Researcher: The site on our target, a gamma-glutamylcyclotransferase AIG2-like domain-containing protein from Novosphingobium, mixes hydrophobic helical surface with arginines, tyrosines and loops. How does a small binder cover the greasy parts while accommodating the polar ones?

The target is: MKKRFFFYGTLTHAHDNPVTRAVLPLLGPARRGWVRGRLHAVRHGEGWYPVLTPVSAGSVSGRVFGYVYDSGPRFTRATLRLLDSYENCDPRRPARSEYRRRTVTVHVPGQGTVRADAYLFNRPLHPGLCPIPGGDFAAFIATRGLSALGSGRAGARRR

The starting 71-residue minibinder is: SISAFEEYLKQLSEEELEDLKKILEAMMEDSRTGHSSGFFRPHFPKRRNIREQLELVEEELRKKEEEEEER

Modelled complex:
């Protein structure tokens, strides 16, 4: 099937995890871009993952950086269903989902804008969320010496 | 539900099913597959749901293998 995604978190080529390694071969090359919105980090155990909140027209806008991927020829509706399941996104039960998948406008420097699907946070913001003012999850992880959720050693403890 | 996912799998080639199997196996290795957003899901890990999908994909692959051997 033909799809385009904007990924801004752990499911990008910038993070080494088993699911990303299995999914990226089904996608085209990455194009760096950004969307209007706000980014927060969520701590879960020893790992972190980001949530993207859309910004309505007329509000203070921020930039959230990520990558655009087009679907490859082997990407199917079943592939999309697995991605939605992995992102805790059930389009039949939106009130029960942590994320919702919505089409957003992505700014791609040198190429104007494109329309792509992004997983948006579907829960109320709360004090446990850590703002990422720079809008770049990979930079947030790197500059603070943190680990992305599922980054290779989730079950391994340093002893 | 379950019949809809099975209908999709029956329409896929062996190569497409192998791609799905790799994704599901990766999700099983990833400890965060048990993470729930909480209030609207049982406390049980999502791992069971991923395992069910993997079993369906593996069964469909087995059926395609048997059909090929019978030809």
């Amino acid at each position: 099937m033909k799809k385009r995604f904007f990924f801004y978190g752990t499911l990008t080529h910038a993070h080494d995890n088993p699911v990303t390694r299995a999914v990226l071969p089904l996608l085209g090359p990455a194009r760096r871009g950004w969307v209007r919105g706000r980014l927060h980090a969520v701590r879960h155990g020893e790992g972190w993952y980001p949530v993207l909140t859309p910004v309505s027209a007329g509000s203070v806008s921020g930039r959230v950086f990520g990558y655009v991927y087009d679907s490859g020829p082997r990407f199917t509706r079943a592939t999309l269903r697995l991605l939605d399941s992995y992102e805790n996104c059930d389009p039949r039960r939106p009130a029960r989902s942590e994320y919702r998948r919505r089409t957003v406008t992505v700014h791609v420097p040198g190429q104007g804008t494109v329309r792509a699907d992004a997983y948006l946070f579907n829960r109320p913001l709360h004090p446990g969320l850590c703002p990422i003012p720079g809008g770049d999850f990979a930079a947030f992880i790197a500059t603070r010496g943190l680990s992305a959720l599922g980054s290779g050693r989730a079950g391994a403890r340093r002893r | 539900s379950i019949s809809a996912f099975e209908e999709y799998l029956k329409q896929l080639s062996e190569e497409e099913l192998e791609d799905l199997k790799k994704i599901l196996e990766a999700m099983m290795e990833d400890s965060r597959t048990g993470h729930s957003s909480g209030f609207f899901r049982p406390h049980f890990p999502k791992r069971r749901n991923i395992r069910e999908q993997l079993e369906l994909v593996e069964e469909e692959l087995r059926k395609k293998e048997e059909e090929e051997e019978e030809r």

Modeller: Each trial is compared with the parent, the best design so far. All structures and binding outcomes here are computed, not measured.

Researcher: True or false: p.Asp19Gln would cost the binder some of its binding.

Modeller: True, binding is predicted to drop. Asp19, in the binder's second helix, lies against target Leu26 and forms a salt bridge with Arg74. Glutamine keeps the Leu26 contact but offers Arg74 only a hydrogen bond, and binder Tyr8, Leu12 and Leu20 also lose contacts. The charge pair probably helps seat this end of the helix.

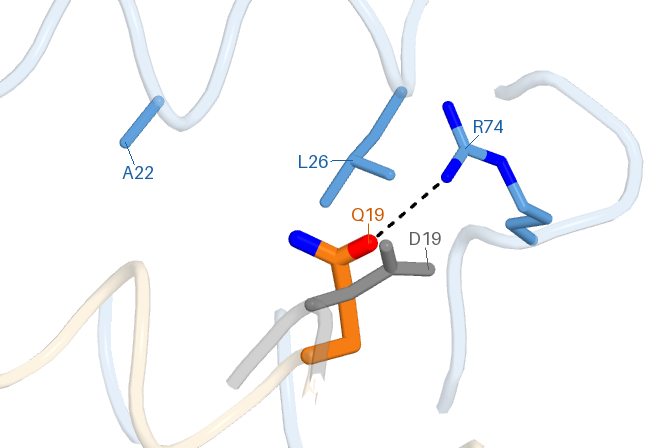
Position 19 with p.Asp19Gln near Leu26 and Arg74; close-ups show the old side chain gray, the new orange and target residues blue. Throughout, dashed lines are the polar contacts of just the one model drawn; some don't hold up in repeat predictions, and the text doesn't count them.

Researcher: How does p.Phe5Met + p.Glu15Gly look for binding?

Modeller: Unremarkable, with predicted binding unchanged. In the first helix, methionine gives up Phe5's packing against target Arg81 and Leu82. Gly15 trades packing on Arg74 for a backbone hydrogen bond, and the binder shifts. Either Phe5's contacts are dispensable or the rearrangement compensates.

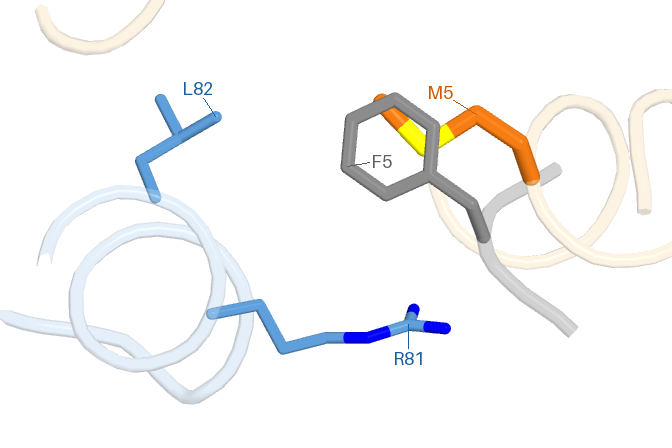
The p.Phe5Met mutation beside target Arg81 and Leu82.

Researcher: If we make p.Asp30Met, do we lose affinity?

Modeller: No, the prediction is that we gain it, and this becomes the parent. Asp30, late in the second helix, hydrogen-bonds to target Tyr86. Methionine instead nestles among Asn17, Pro18, Val19, Tyr86 and Gly150. That largely nonpolar patch presumably suits a flexible hydrophobic chain better than a carboxylate, which is costly to strip of water.

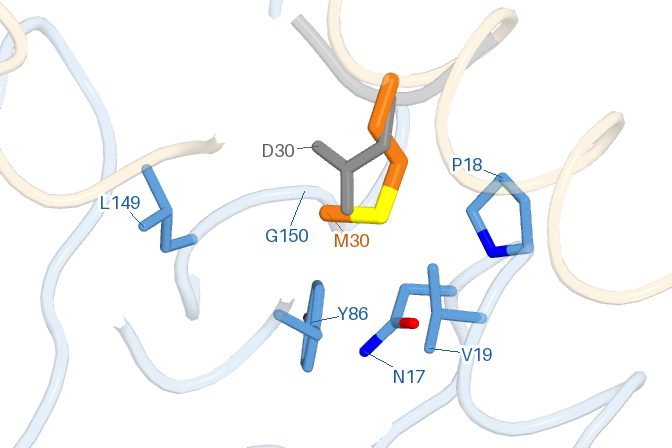
The p.Asp30Met mutation among target Pro18, Val19, Tyr86 and Gly150.

Researcher: Would p.Glu15Leu + p.Lys22Arg bind weaker than the parent, or stronger?

Modeller: Probably neither; they are modelled as roughly equal. Position 15 only grazes target Arg74 with either side chain. Lys22 brushes target Ala22, while its replacement brings positive charge near Arg74. Both positions seem too peripheral to matter much.

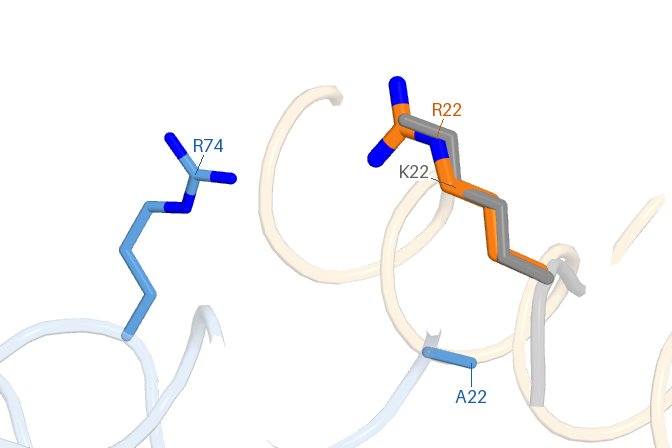
The p.Lys22Arg mutation near target Ala22 and Arg74.

Researcher: True or false: p.Ala4Glu would cost us binding.

Modeller: False; predicted binding is retained. Ala4, in the first helix, just reaches target Arg81, and glutamate makes no lasting contact. An opposite charge nearby does not guarantee a salt bridge.

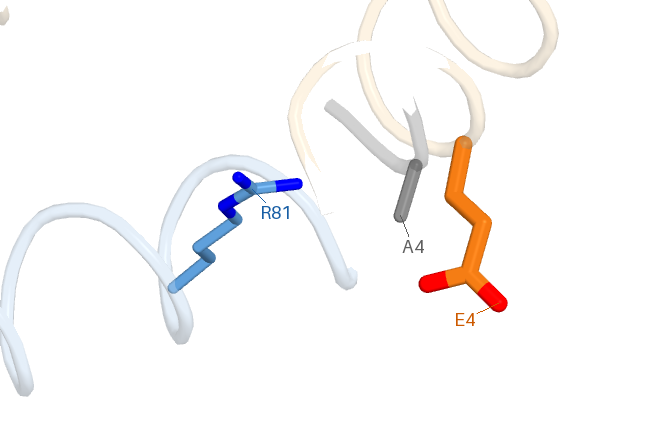
The p.Ala4Glu mutation with target Arg81.

Researcher: How does p.Tyr8Phe + p.Leu24Asn + p.Phe44Thr look?

Modeller: Poor; modelled binding deteriorates. Phe8 still rests on target Arg77, but Asn24 puts a polar amide against Leu82, and Thr44, in the binder's loop, loses the ring's contact with Tyr86. The pose moves, with binder Met27 reaching Leu82 and Pro45 leaving Ser85. Poorer hydrophobic cover is a plausible cause, though no mutation is isolated.

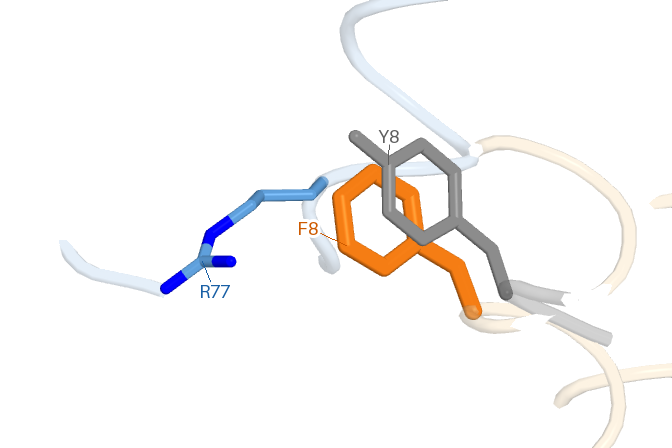
The p.Tyr8Phe mutation beside target Arg77.

Researcher: If we make p.Ile2Thr + p.Asp19Leu + p.Phe44Leu, do we lose affinity?

Modeller: Yes, predicted affinity falls. Position 2 stays off the target. Leu19 touches target Leu26 and Arg74 but cannot form the salt bridge, and Leu44 leaves Tyr86, merely skimming Asn88. Either loss could be responsible.

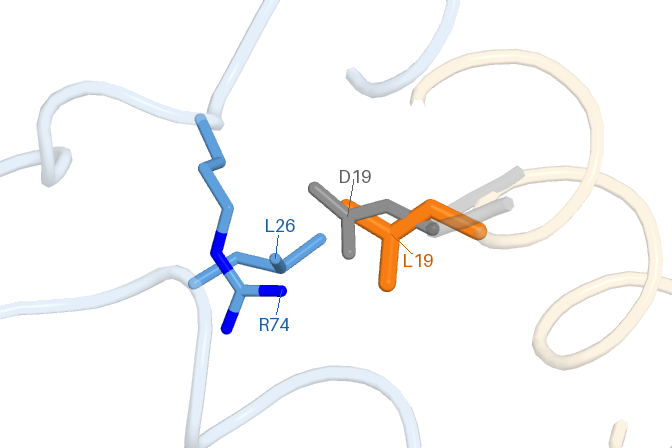
The p.Asp19Leu mutation near target Leu26 and Arg74.

Researcher: Would p.Asp19Glu + p.His43Ala bind weaker or stronger?

Modeller: Weaker, most likely. Glu19 keeps the charge and touches target Leu26 and Arg74, yet the salt bridge disappears, and binder Leu20 slips off Leu82. In the loop, Ala43 settles against Asn88, which histidine only brushed. Aspartate's shorter reach may matter as well as its charge, although the second mutation clouds that inference.

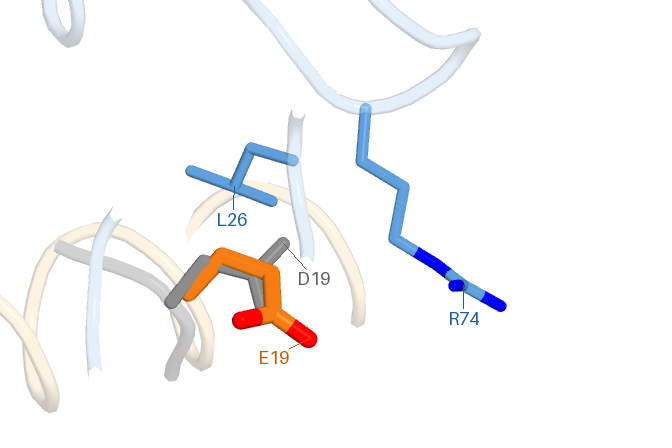
The p.Asp19Glu mutation with target Leu26 and Arg74.

Researcher: True or false: p.His35Phe would cost some binding.

Modeller: False; binding is expected to hold steady. His35, in the binder's loop, makes glancing contact with target His44, whereas phenylalanine leans on Leu149. The nonpolar pairing is reasonable, but apparently adds too little to register.

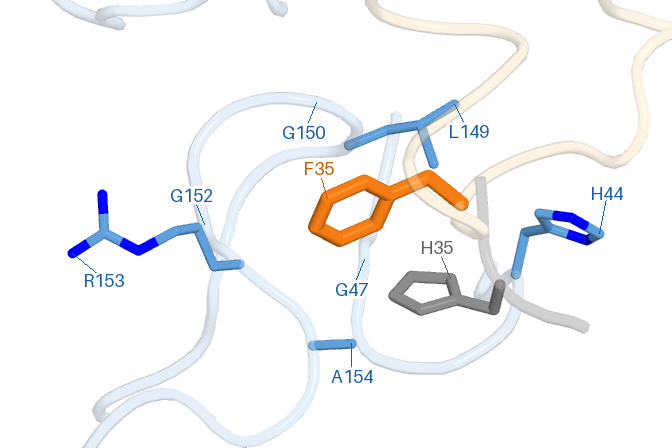
The p.His35Phe mutation near target His44, Leu149 and Gly150.

Researcher: How does p.Ser37Lys + p.His43Thr look for binding?

Modeller: Promising: predicted binding improves, and this is the new parent. Ser37 hardly reaches target Gly45. Lysine extends along Tyr49, Tyr86 and Leu149 and forms a salt bridge with Glu87, using both its hydrocarbon stem and its charged tip. Thr43 gives up histidine's faint contacts with Asn88 and Glu98.

The pose also shifts: binder His35 meets Leu149 and Gly150, and the Gly38 backbone hydrogen-bonds to Tyr49, while contacts with Arg81, Val19 and Ser85 are lost. Lysine is the tempting explanation, but the mutations come as a pair.

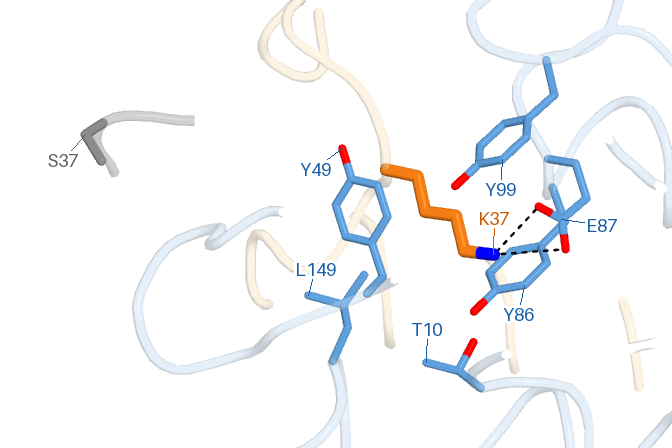
The p.Ser37Lys mutation among target Tyr49, Tyr86, Glu87 and Leu149, with the old binder laid onto the new pose.

Researcher: If we make p.Tyr8Asp + p.Ile23Val + p.His35Gln, do we lose affinity?

Modeller: No, computed affinity rises, so all three carry forward. Tyr8 lies on target Arg77 and Ala78; aspartate keeps the Arg77 contact and adds a salt bridge to Arg81. Binder Val23 covers target Ala22, Val23 and Leu82, as isoleucine does. Gln35 lets go of Arg153 but stays on Leu149 and Gly150, hydrogen-bonding to the glycine's backbone.

Elsewhere, binder Phe5 gains Ala78 and Leu82, and the Glu15 backbone bonds to Arg74. The new polar pairings may explain the gain, but the credit cannot be divided.

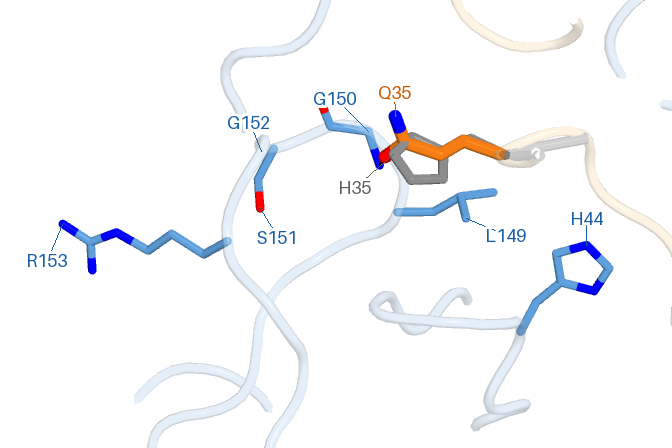
The p.His35Gln mutation beside target Leu149, Gly150 and Arg153.

Researcher: Would p.Ala4Glu + p.Glu16Gln bind weaker than this parent, or stronger?

Modeller: Probably neither; the predictions are about level. Where alanine grazes target Arg81, Glu4 now forms salt bridges with Arg81 and Arg92. Gln16 rests on Thr76 just as glutamate does. Charge pairs at the rim may barely repay the water they displace.

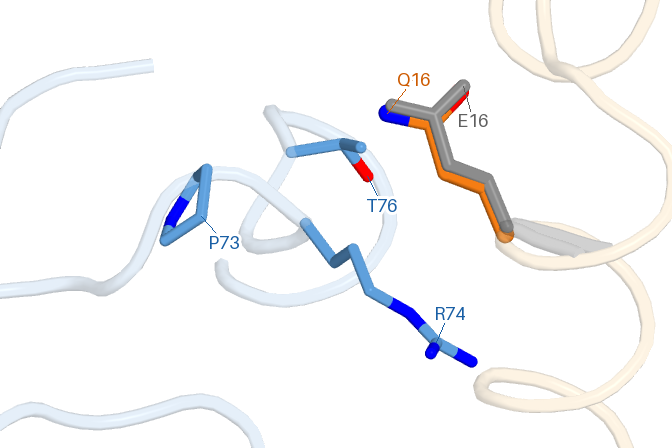
The p.Glu16Gln mutation near target Arg74 and Thr76.

Researcher: True or false: p.Glu16Gln + p.Leu20Thr + p.Ser36Ala would cost binding.

Modeller: False; modelled binding is preserved. Gln16 stays on target Thr76, and position 36 bonds to His44 through its backbone, which alanine can also do. Thr20 largely surrenders leucine's packing on Ala78, Thr79 and Leu82, and binder Phe5 and Glu15 lose contacts too. Binder Phe39 meanwhile reaches Glu98 and Phe121, perhaps compensating.

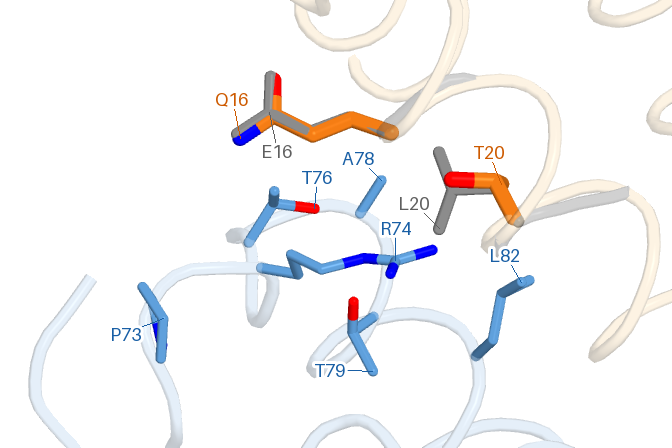
The p.Leu20Thr + p.Glu16Gln mutations by target Thr76, Ala78, Thr79 and Leu82.

Researcher: How does p.Asp8Glu + p.Gly38Ala look?

Modeller: Neutral, with predicted binding much the same. Glu8 keeps the target Arg77 contact and the Arg81 salt bridge, and packs along Arg81 as well. Ala38 preserves the backbone bond to Tyr49, though binder Lys37 loses packing on Tyr86 and Glu87. Position 8 seems to accept either acid.

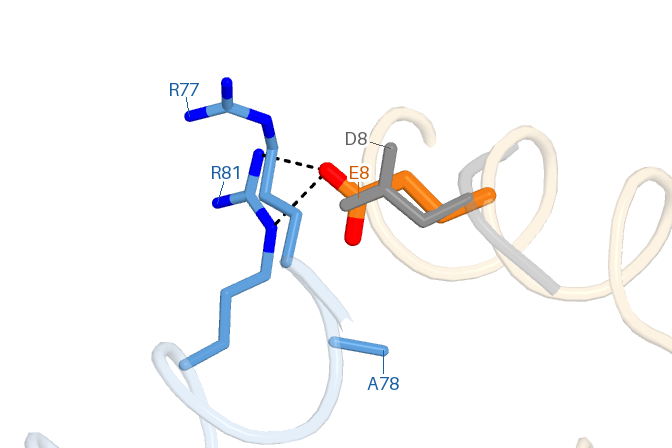
The p.Asp8Glu mutation beside target Arg77 and Arg81.

Researcher: If we make p.Asp19Pro + p.Leu24Ile + p.Ala26Glu, do we lose affinity?

Modeller: Yes, affinity is expected to fall. Pro19 touches target Leu26 and Arg74 without the salt bridge, and proline can distort a helix. Ile24 still meets Leu82, while Glu26 places a charge against nonpolar Pro18 and Val19. Binder Met27 and Met30 gain contact with Val19, but Glu15, Glu29 and Met30 lose others. The result fits a preference for Asp19, although Glu26 could also contribute.

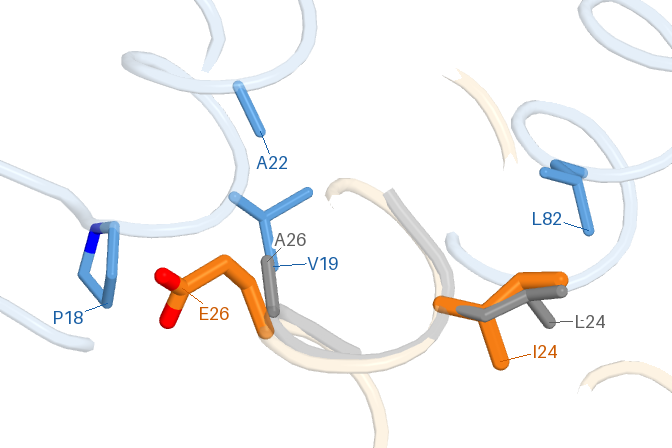
The p.Ala26Glu + p.Leu24Ile mutations near target Pro18, Val19 and Leu82.

Researcher: Would p.Ala4Asp + p.Phe5His + p.Leu20Phe bind weaker or stronger?

Modeller: Weaker, by prediction. Asp4, like alanine, only skims target Arg81. His5 loosens phenylalanine's hold on Ala78 and Arg81 and leaves Leu82, while Phe20 keeps Ala78 and Leu82 but loses Thr79. Binder Asp8, Glu29 and Lys37 also shed contacts. Earlier trials tolerate lost packing at positions 5 and 20, so the ring's bulk or the combination may be the problem.

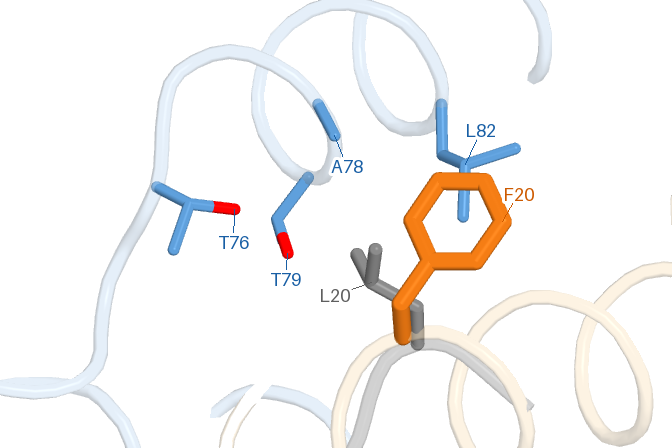
The p.Leu20Phe mutation among target Ala78, Thr79 and Leu82.

Researcher: Which design comes out best overall?

Modeller: The one carrying p.Tyr8Asp + p.Ile23Val + p.Asp30Met + p.His35Gln + p.Ser37Lys + p.His43Thr. It is predicted to bind far better than the start, with a confidently modelled interface.

Its sequence is: SISAFEEDLKQLSEEELEDLKKVLEAMMEMSRTGQSKGFFRPTFPKRRNIREQLELVEEELRKKEEEEEER

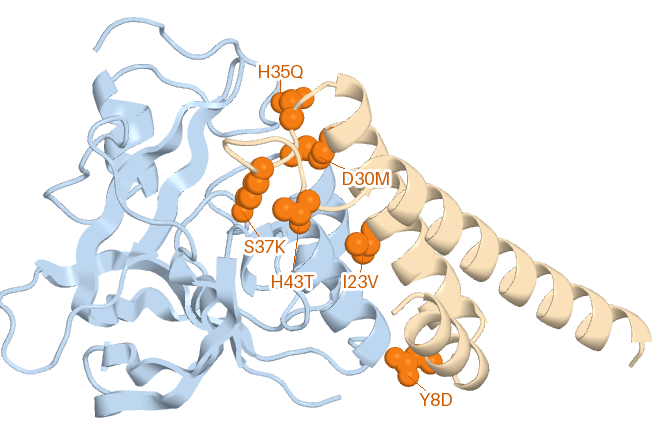
The final complex, with the target pale blue, the binder pale orange and side chains that differ from the start as orange spheres.

Researcher: So what does this target want from a binder?

Modeller: The predictions favor a nonpolar helical face, with binder Leu20, Val23, Leu24, Ala26 and Met27 covering the surface around target Val19, Ala22, Leu82 and Tyr86, and Phe5 alongside. A flexible hydrophobic residue at position 30, by Pro18 and Tyr86, is the one gain traced to a single mutation.

Around that face they favor complementary charges: aspartate at 19 for target Arg74, either acid at 8 for Arg81, and lysine at 37 for Glu87. The binder's loop adds hydrogen bonds from Gln35 to the Gly150 backbone and from its own backbone to His44 and Tyr49. Support for positions 8, 35 and 37 comes from combined mutations.

Above all, avoid replacing Asp19, since every trial that does so is predicted to bind worse. More tentatively, avoid polar residues at 24 and 26, a bulky ring at 20, and shrinking Phe44. Extra charge pairs at position 4 bring no predicted benefit.